Q: What surface does the binder cover?

A: It covers one face of the β-sheet of CyaY, the iron donor protein from Myxococcia, and the loop and helix edge beside it. CyaY is the bacterial relative of frataxin. The face mixes exposed nonpolar and aromatic side chains with several arginines, so a partner needs both greasy contacts and polar ones. The binder is a 68-residue minibinder that lays strands and the end of a helix against it.

The target is: MEEKVYRQLVDQAFARIDAAFEDADPDLAESALSQGTLTVTFNNRLRLIISPQTPVRQIWVAFRDRAWHLDHQADTGSWVDDRGQGVELYRLVEQLAHEQAGLQIRV

The starting binder is: GKIYRHKYKDREFFIEVLAEAENEIFLVITDENGKEYYGAAEKKEVEFNSDGTITIPDEVIEFALASQ

Predicted structure:
């Protein structure tokens, strides 16, 4: 994948996630984009960190004691875990927002 | 958490563990200007030294810097 295409796909993914929190109660969760990294802070102060990893063309996600390395799936437009965990980026964000803050967001 | 020092190509970095998974650690890597980068390393490749330094593969720093 060319770097320009990768960066466009990452920008689209991050914008989509950031937009999903726009209408959410900011007391429950708030997203912020800084220096290319997207952070979601929940009301319990836990942070979901979503970061580009440009050399490997991945999105890396960290939350508490867990981490995921996600590959773009061109046929579905999804980002799927590279270690067979069956984790998809947008569903993971929805699941964590619900589990941590009781939010019912659609990414 | 504890902040460890690491030198890479004559630059000093300050490294803190952000998250710890079963076999890898996620790191906040801060340069001398206060700019933060995010990286990960396999636990078996990392040594936390008693002198306050960390030993990690150069690739960890290189990947983090290139992702900004």
């Amino acid at each position: 994948m060319e770097e320009k295409v990768y960066r466009q796909l990452v920008d689209q993914a991050f914008a989509r996630i950031d937009a999903a929190f726009e209408d959410a109660d900011p007391d429950l969760a708030e997203s912020a984009l800084s220096q290319g990294t997207l952070t979601v802070t929940f009301n319990n102060r836990l942070r979901l960190i979503i970061s580009p990893q440009t050399p490997v063309r991945q999105i890396w996600v960290a939350f508490r004691d867990r981490a995921w390395h996600l590959d773009h799936q061109a046929d579905t437009g999804s980002w799927v875990d590279d270690r067979g965990q069956g984790v998809e980026l947008y569903r993971l964000v929805e699941q964590l927002a619900h589990e941590q803050a009781g939010l019912q967001i659609r990414v | 958490g504890k902040i460890y020092r690491h030198k890479y190509k004559d630059r000093e970095f300050f490294i803190e563990v952000l998250a710890e998974a079963e076999n890898e650690i996620f790191l906040v890597i801060t340069d001398e200007n206060g700019k933060e980068y995010y990286g990960a390393a396999e636990k078996k490749e990392v040594e936390f030294n008693s002198d306050g330094t960390i030993t990690i593969p150069d690739e960890v720093i290189e990947f983090a810097l290139a992702s900004q």

Q: What holds the starting complex together, and how is it known?

A: The structures and the binding outcomes given here are all computed by a prediction model; none is measured. In the starting model, the binder's L18 packs on the target's I49, F26 on V61, A62 and A67, Y38 on T37, and A40 on W60. At the helix end, F63 and A66 pack on P55, while S67 hydrogen-bonds to Q53 and to the backbone of T54. E24 hydrogen-bonds to H69, and the backbone of Q68 to Q35. Each variant below is compared with the parent, meaning the leading design at that point.

Q: What happens when the binder's strand edge changes through A21I, E20L and E36D together? In the parent, E20 lies lightly against the target's R64 and D65, A21 against D65, and E36 against Q35.

A: The variant is disfavored by the calculation, and the parent stays. The model gives no dependable placement, so there are no new contacts to read. One possible reason is that E20L removes a negative charge near the target's R64, but the three mutations are not separated.

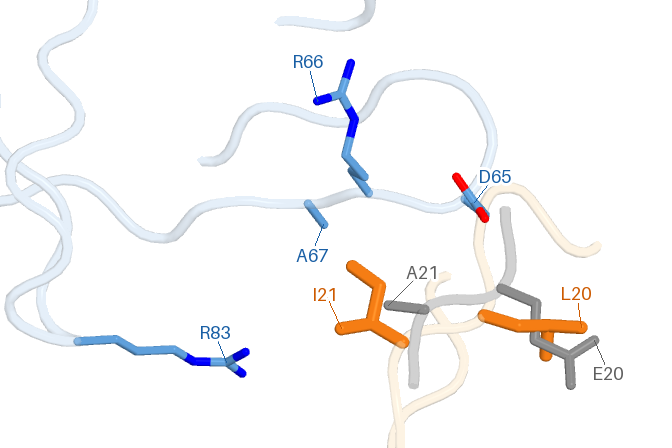
The mutations A21I and E20L, with the target's D65, R66, A67 and R83; old side chains are gray, new ones orange and target residues blue. These views use one predicted model apiece and draw its polar contacts as dashes; the text follows the consensus of the predictions, so the two can differ.

Q: Can the nonpolar contacts be trimmed or made polar, with F26E, F63L and A66S? The binder's F26 packs on the target's V61, A62 and A67; F63 and A66 both pack on P55.

A: This variant is predicted to destabilize the complex, and the parent is kept. Its binding pose is too uncertain to interpret. A likely contributor is F26E, which puts a charge where an aromatic ring meets nonpolar side chains, though the other two mutations may share the blame.

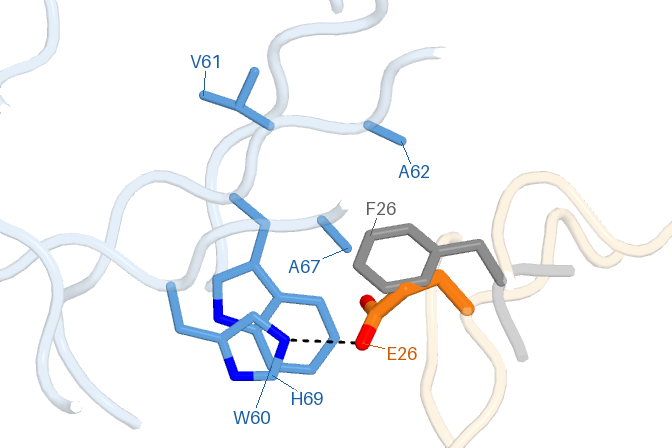
The mutation F26E, with the target's W60, V61, A62, A67 and H69.

Q: What if position 26 keeps a ring but a more polar one, in F26H, alongside L18M and E20D? L18 packs on the target's I49, F26 on V61, A62 and A67, and E20 only grazes R64 and D65.

A: The calculation sees next to no difference, so the parent is unchanged. M18 touches the target's R47 as well as I49, and D20 still only grazes R64 and D65. H26 packs on W60 and A62 but gives up V61 and A67. Gains at one position may offset losses at another, which would fit the level result.

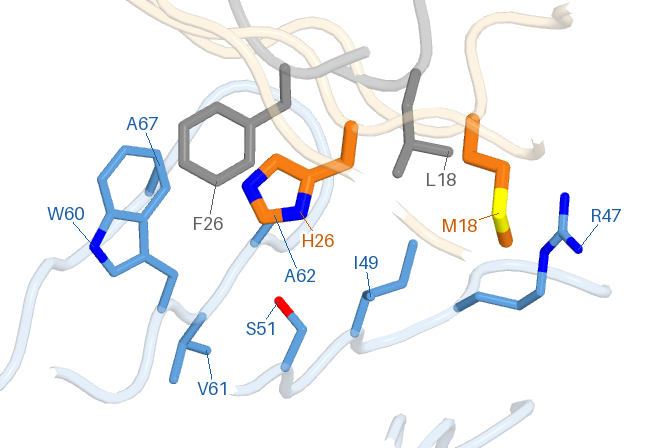
The mutations F26H and L18M, with the target's R47, I49, S51, W60, V61, A62 and A67.

Q: Does the interface tolerate a flexible nonpolar chain at 26 and no side chain at 67, through F26M and S67G? F26 makes the packing described above, and S67 hydrogen-bonds to the target's Q53 and to the backbone of T54.

A: The variant is disfavored by the calculation and is not carried forward. No trustworthy pose emerges. S67G certainly removes the hydroxyl that S67 uses for its hydrogen bonds, which may matter, but F26M changes at the same time.

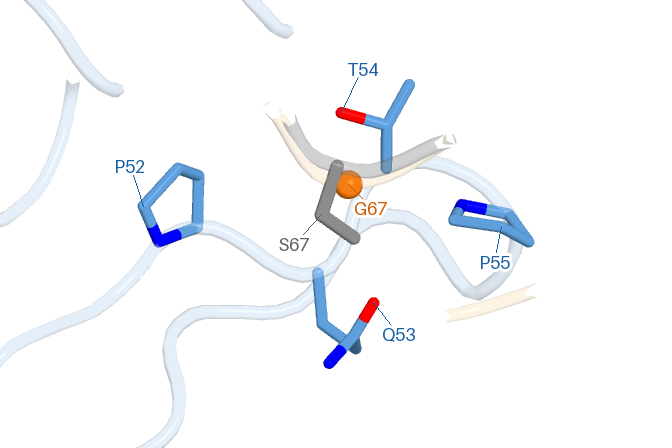
The mutation S67G, with the target's P52, Q53, T54 and P55.

Q: How do larger side chains fare, with L18R, F26Y and S67R? They replace the packing of L18 on the target's I49, the packing of F26, and the hydrogen bonds of S67 to Q53 and T54.

A: The complex is predicted to be destabilized, and the parent remains. The model cannot place this variant reliably. L18R brings a positive charge to a nonpolar contact that also lies near the target's R47, a plausible source of trouble, but no single mutation can be singled out.

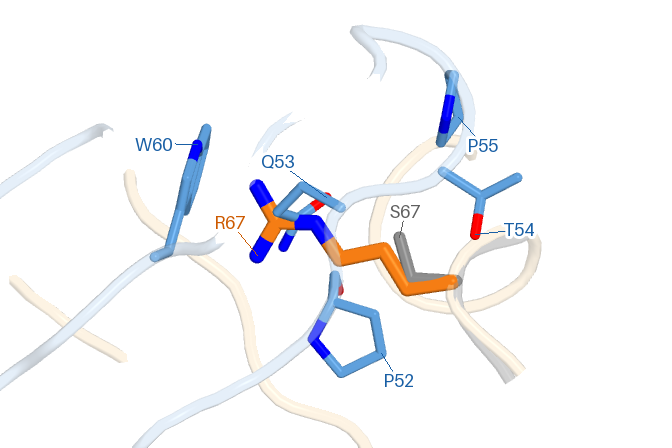
The mutation S67R, laid onto the earlier design's pose, with the target's P52, Q53, T54, P55 and W60.

Q: What does a pair of smaller side chains do, with L18V and E20D? L18 packs on the target's I49, and E20 rests lightly on R64 and D65.

A: This variant is favored by the calculation and becomes the parent. V18 keeps its packing on I49, and D20 now forms a backbone-to-backbone hydrogen bond with R64. The smaller side chains may let the strand sit closer, but the gain belongs to the pair. E20D also appears in the earlier variant that came out level, where this bond is absent.

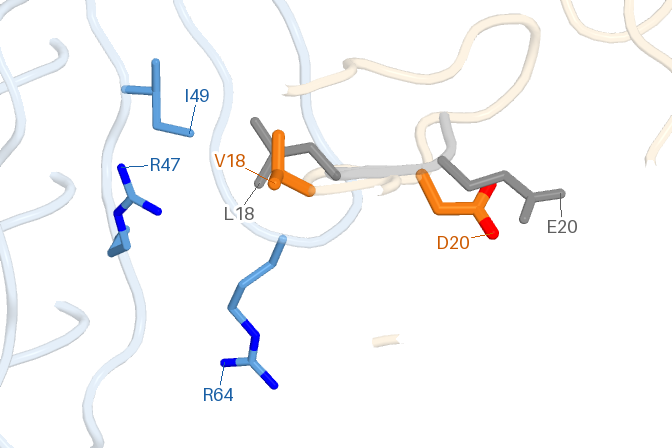
The mutations L18V and E20D, with the target's R47, I49 and R64.

Q: Can a long polar side chain be added at a bare position, with G39Q alone? The binder's G39 makes only slight contact with the target's Q53 and W60.

A: The mutation is predicted to destabilize the complex, so G39 stays. Q39 does hydrogen-bond to the target's Q53, but S67 loses its packing on that same residue. The likely reason is size: the new side chain takes up room the parent leaves to its neighbors, and one added hydrogen bond does not repay it.

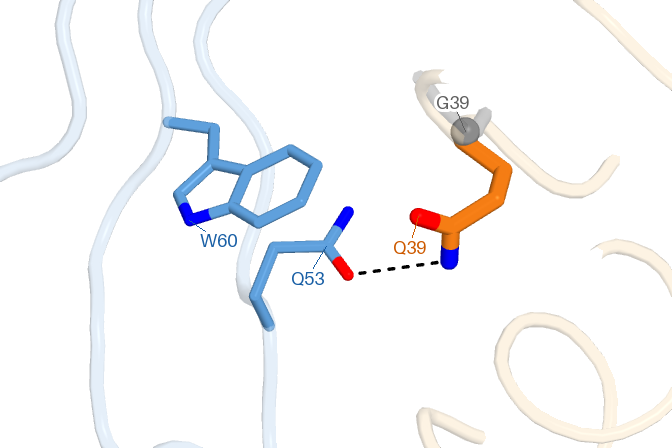
The mutation G39Q, with the target's Q53 and W60.

Q: What follows from Y38H, F63T and D20E together? In this parent Y38 packs on the target's T37, I49 and S51, and its backbone hydrogen-bonds to Q53. F63 packs on P55, and D20 holds the backbone bond to R64.

A: The variant is disfavored by the calculation, and the parent is retained. It yields no pose firm enough to describe. F63T swaps a large nonpolar side chain for a small, more polar one beside P55, which could weaken that contact, but the three effects cannot be told apart.

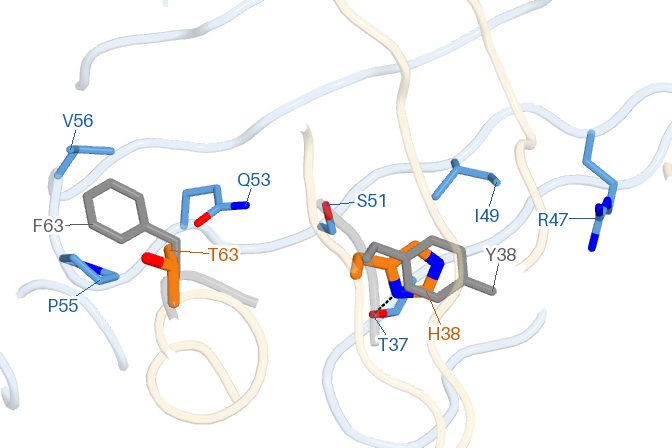
The mutations Y38H and F63T, with the target's T37, R47, I49, S51, Q53, P55 and V56.

Q: What if the ring at 63 gives way to a flexible nonpolar chain, in F63M alone? F63 packs on the target's P55.

A: The mutation is predicted to stabilize the complex, and M63 enters the parent. It packs on P55 and also on V56 and W60. Because nothing else changes, the gain can be assigned to this position. A long, flexible, nonpolar side chain probably suits this uneven nonpolar patch better than a rigid ring.

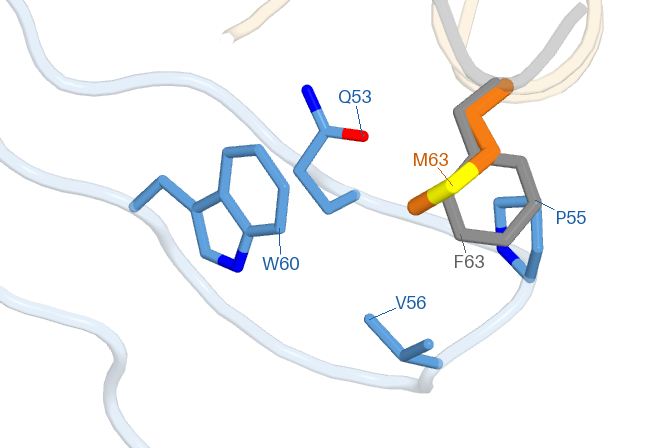
The mutation F63M, with the target's Q53, P55, V56 and W60.

Q: What do A40G, V28Q and E22P do as a set? A40 packs on the target's W60, V28 has no lasting contact with the target, and E22 only brushes D65.

A: The variant is strongly favored by the calculation and becomes the parent. Q28 hydrogen-bonds to the target's R47, G40 keeps only a light touch on W60, and P22 still brushes D65. F26 lets go of V61 and A67. The new polar partner for R47 is a reasonable part of the explanation, but the large gain belongs to all three mutations jointly.

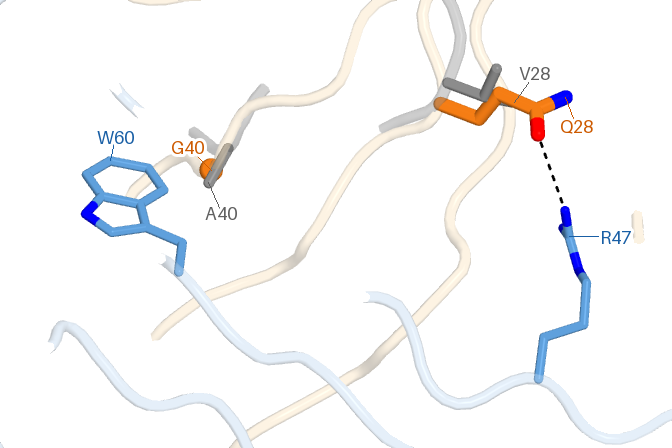
The mutations A40G and V28Q, with the target's R47 and W60.

Q: Does the helix end accept S67N with L65Y? S67 packs on the target's Q53 and hydrogen-bonds to the backbone of T54, while L65 has no lasting contact with the target.

A: The pair is strongly disfavored by the calculation, and the parent holds. N67 actually gains hydrogen bonds, reaching P52, Q53 and T54, while Y65 still touches nothing on the target. Meanwhile M63 loses V56 and W60, and the backbone of Y38 loses Q53. The larger side chains may shift the helix, so that new bonds come at the cost of established contacts.

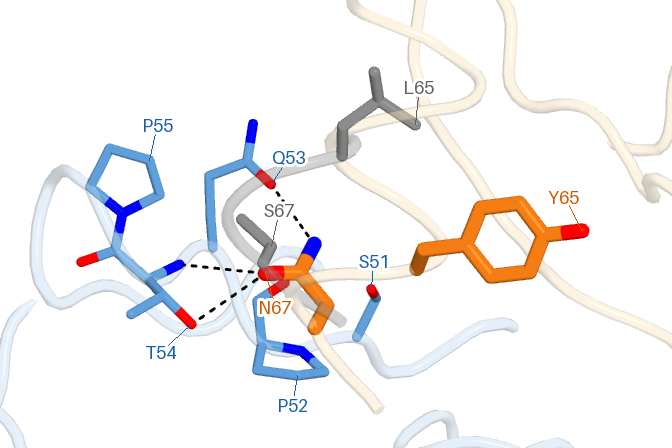
The mutations S67N and L65Y, with the target's S51, P52, Q53, T54 and P55.

Q: Would more nonpolar bulk at 21 help, with A21L alone? A21 packs on the target's R66.

A: It is predicted to destabilize the complex severely, so A21 stays. L21 touches more, namely D65, R66 and A67, yet the backbone bond between D20 and R64 disappears, as does the packing of A19 on A62. The larger side chain probably props the strand away from the target.

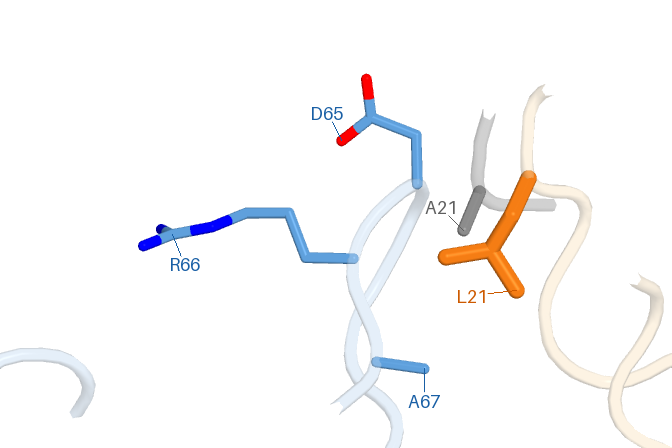
The mutation A21L, with the target's D65, R66 and A67.

Q: How do three ring-bearing residues perform, in Y38H, M63F and L27F? Y38 packs on the target's T37 and I49 with a backbone bond to Q53, M63 packs on V56 and W60, and L27 has no lasting contact.

A: The calculation disfavors them, and the parent is unchanged. H38 keeps those contacts and adds a hydrogen bond to T37. F63 returns to P55 and gives up V56 and W60, which agrees with the earlier gain from F63M. F27 touches nothing on the target. M63F is thus a likely contributor, not a proven one.

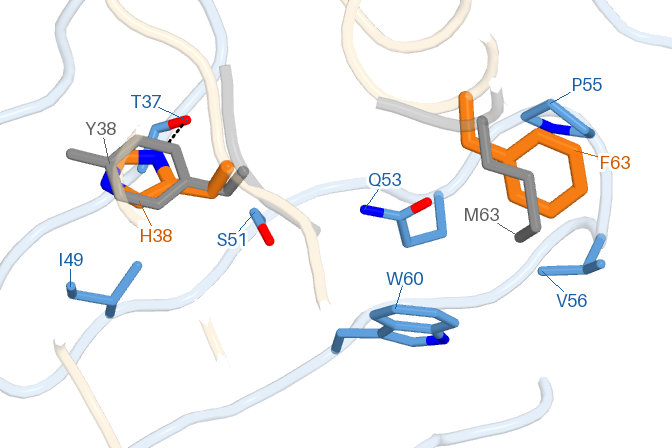
The mutations Y38H and M63F, with the target's T37, I49, S51, Q53, P55, V56 and W60.

Q: What if charge is introduced through S67D and Q28R, together with A19G? S67 packs on the target's Q53 and bonds to the backbone of T54, Q28 hydrogen-bonds to R47, and A19 packs on A62.

A: The variant is strongly disfavored by the calculation and is dropped. No believable pose results. Q28R sets a positive charge against the target's R47, where repulsion is expected, but the other two mutations could matter as much.

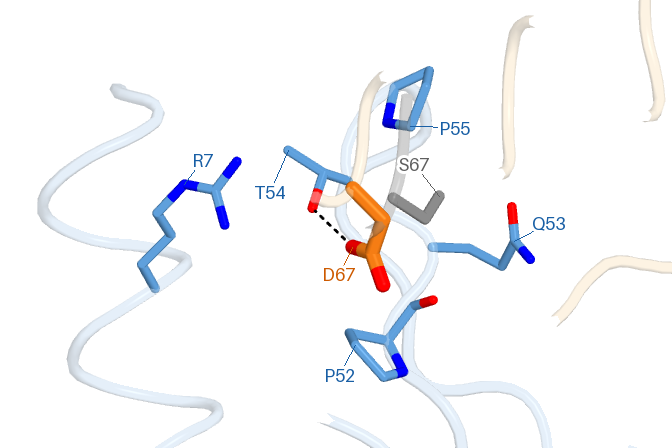
The mutation S67D, with the target's R7, P52, Q53, T54 and P55.

Q: Are gentler mutations accepted at the chain's end, with S67T and Q68N? S67 makes the contacts just described, and Q68 lightly touches the target's R7, Q35, G36 and T37.

A: Even these are predicted to destabilize the complex, and the parent stays. T67 packs on P52 and T54 and keeps a hydrogen bond to the T54 backbone, but its packing on Q53 is gone. The shorter N68 reaches only Q35. Lost reach at 68 may contribute, though the pair is not separated.

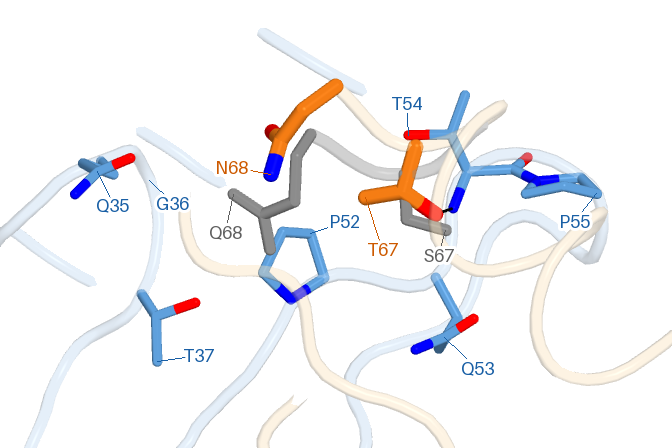
The mutations S67T and Q68N, with the target's Q35, G36, T37, P52, Q53, T54 and P55.

Q: Can negative charge exploit the target's arginines, with A21E, Q28E and E36P? A21 packs on R66, Q28 hydrogen-bonds to R47, and E36 barely meets Q35.

A: The variant is disfavored by the calculation, so the parent is kept. E21 forms a salt bridge with R83 and E28 one with R47, exactly as opposite charges should. But D20 loses its bond to R64, A19 its packing on A62, and M63 its packing on V56. As with A21L, a larger residue at 21 coincides with a disturbed strand.

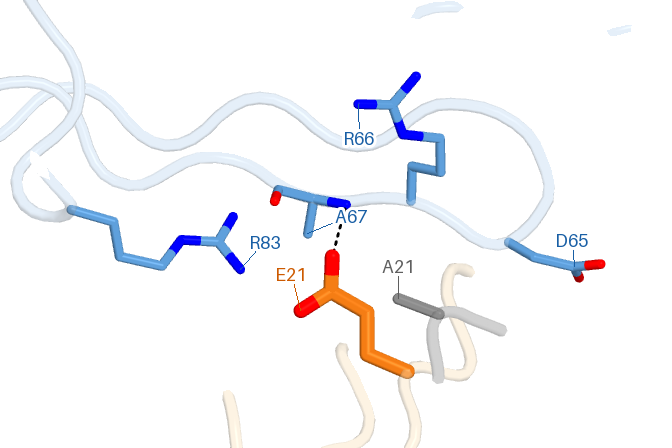
The mutation A21E, with the target's D65, R66, A67 and R83.

Q: Does Y38 need its ring, or will a long charged chain do, in Y38R alone? Y38 packs on the target's T37 and I49, and its backbone bonds to Q53.

A: The mutation is strongly disfavored by the calculation, and Y38 remains. R38 keeps those contacts and adds S51, but Q28 loses its hydrogen bond to R47. A second positive charge near R47 is a likely cause, along with the loss of the aromatic ring.

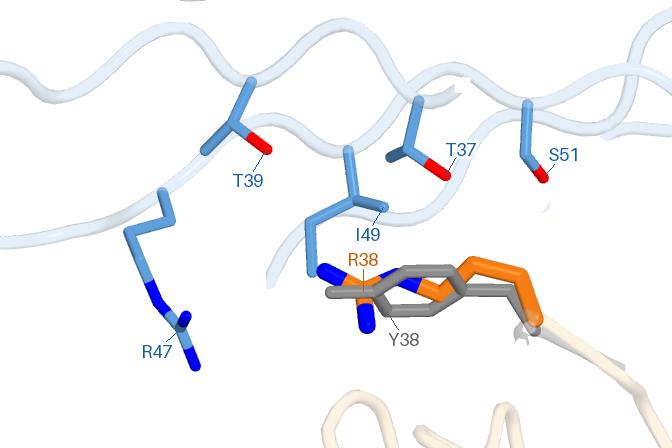
The mutation Y38R, with the target's T37, T39, R47, I49 and S51.

Q: Which design leads at the end?

A: The leader is the parent that carries L18V, E20D, F63M, E22P, V28Q and A40G. It is predicted to bind far better than the starting design; whether it binds in reality is unknown.

The final binder is: GKIYRHKYKDREFFIEVVADAPNEIFLQITDENGKEYYGGAEKKEVEFNSDGTITIPDEVIEMALASQ

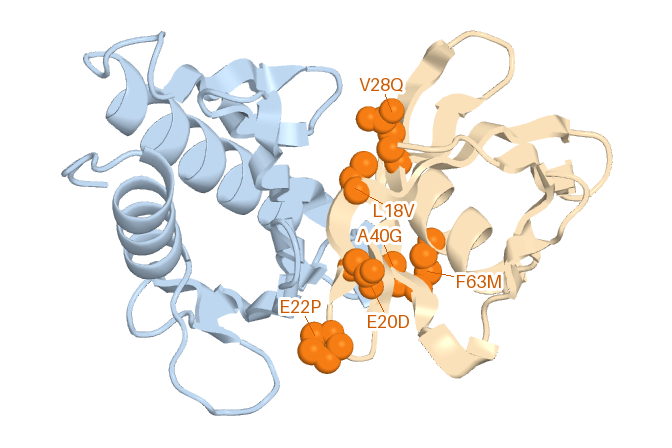
The whole final complex, with the target pale blue, the binder pale orange, and the side chains that differ from the start as orange spheres.

Q: What does this target want from a binder?

A: The predictions favor a compact strand edge, nonpolar packing and a few well-placed polar groups. At 18, a small nonpolar residue such as V suits the target's I49. At 20, D accompanies the backbone bond to R64, though its own share is unproven. Position 21 should stay small: A21L fails alone, and I and E fail in company, even when E gains a salt bridge.

At 26, F is the safest choice against W60 and A62; H comes out level in a mixed variant, while E, M and Y appear only in losing ones. At 28, neutral, polar Q pairs with R47, while R and E both sit in losing sets. At 38, the predictions favor Y and clearly reject R; H loses only in company. G39 is best left bare, and G40 belongs to a winning set without separate proof.

At 63, flexible, nonpolar M is the best-supported choice. At 67, small, polar S is favored, since G, R, N, D and T all occur in losing variants, though never alone. E24, bonded to H69, is never tested and is sensibly kept. Above all, avoid bulk that earns one new contact by disturbing several old ones: here, more contacts do not reliably mean stronger predicted binding.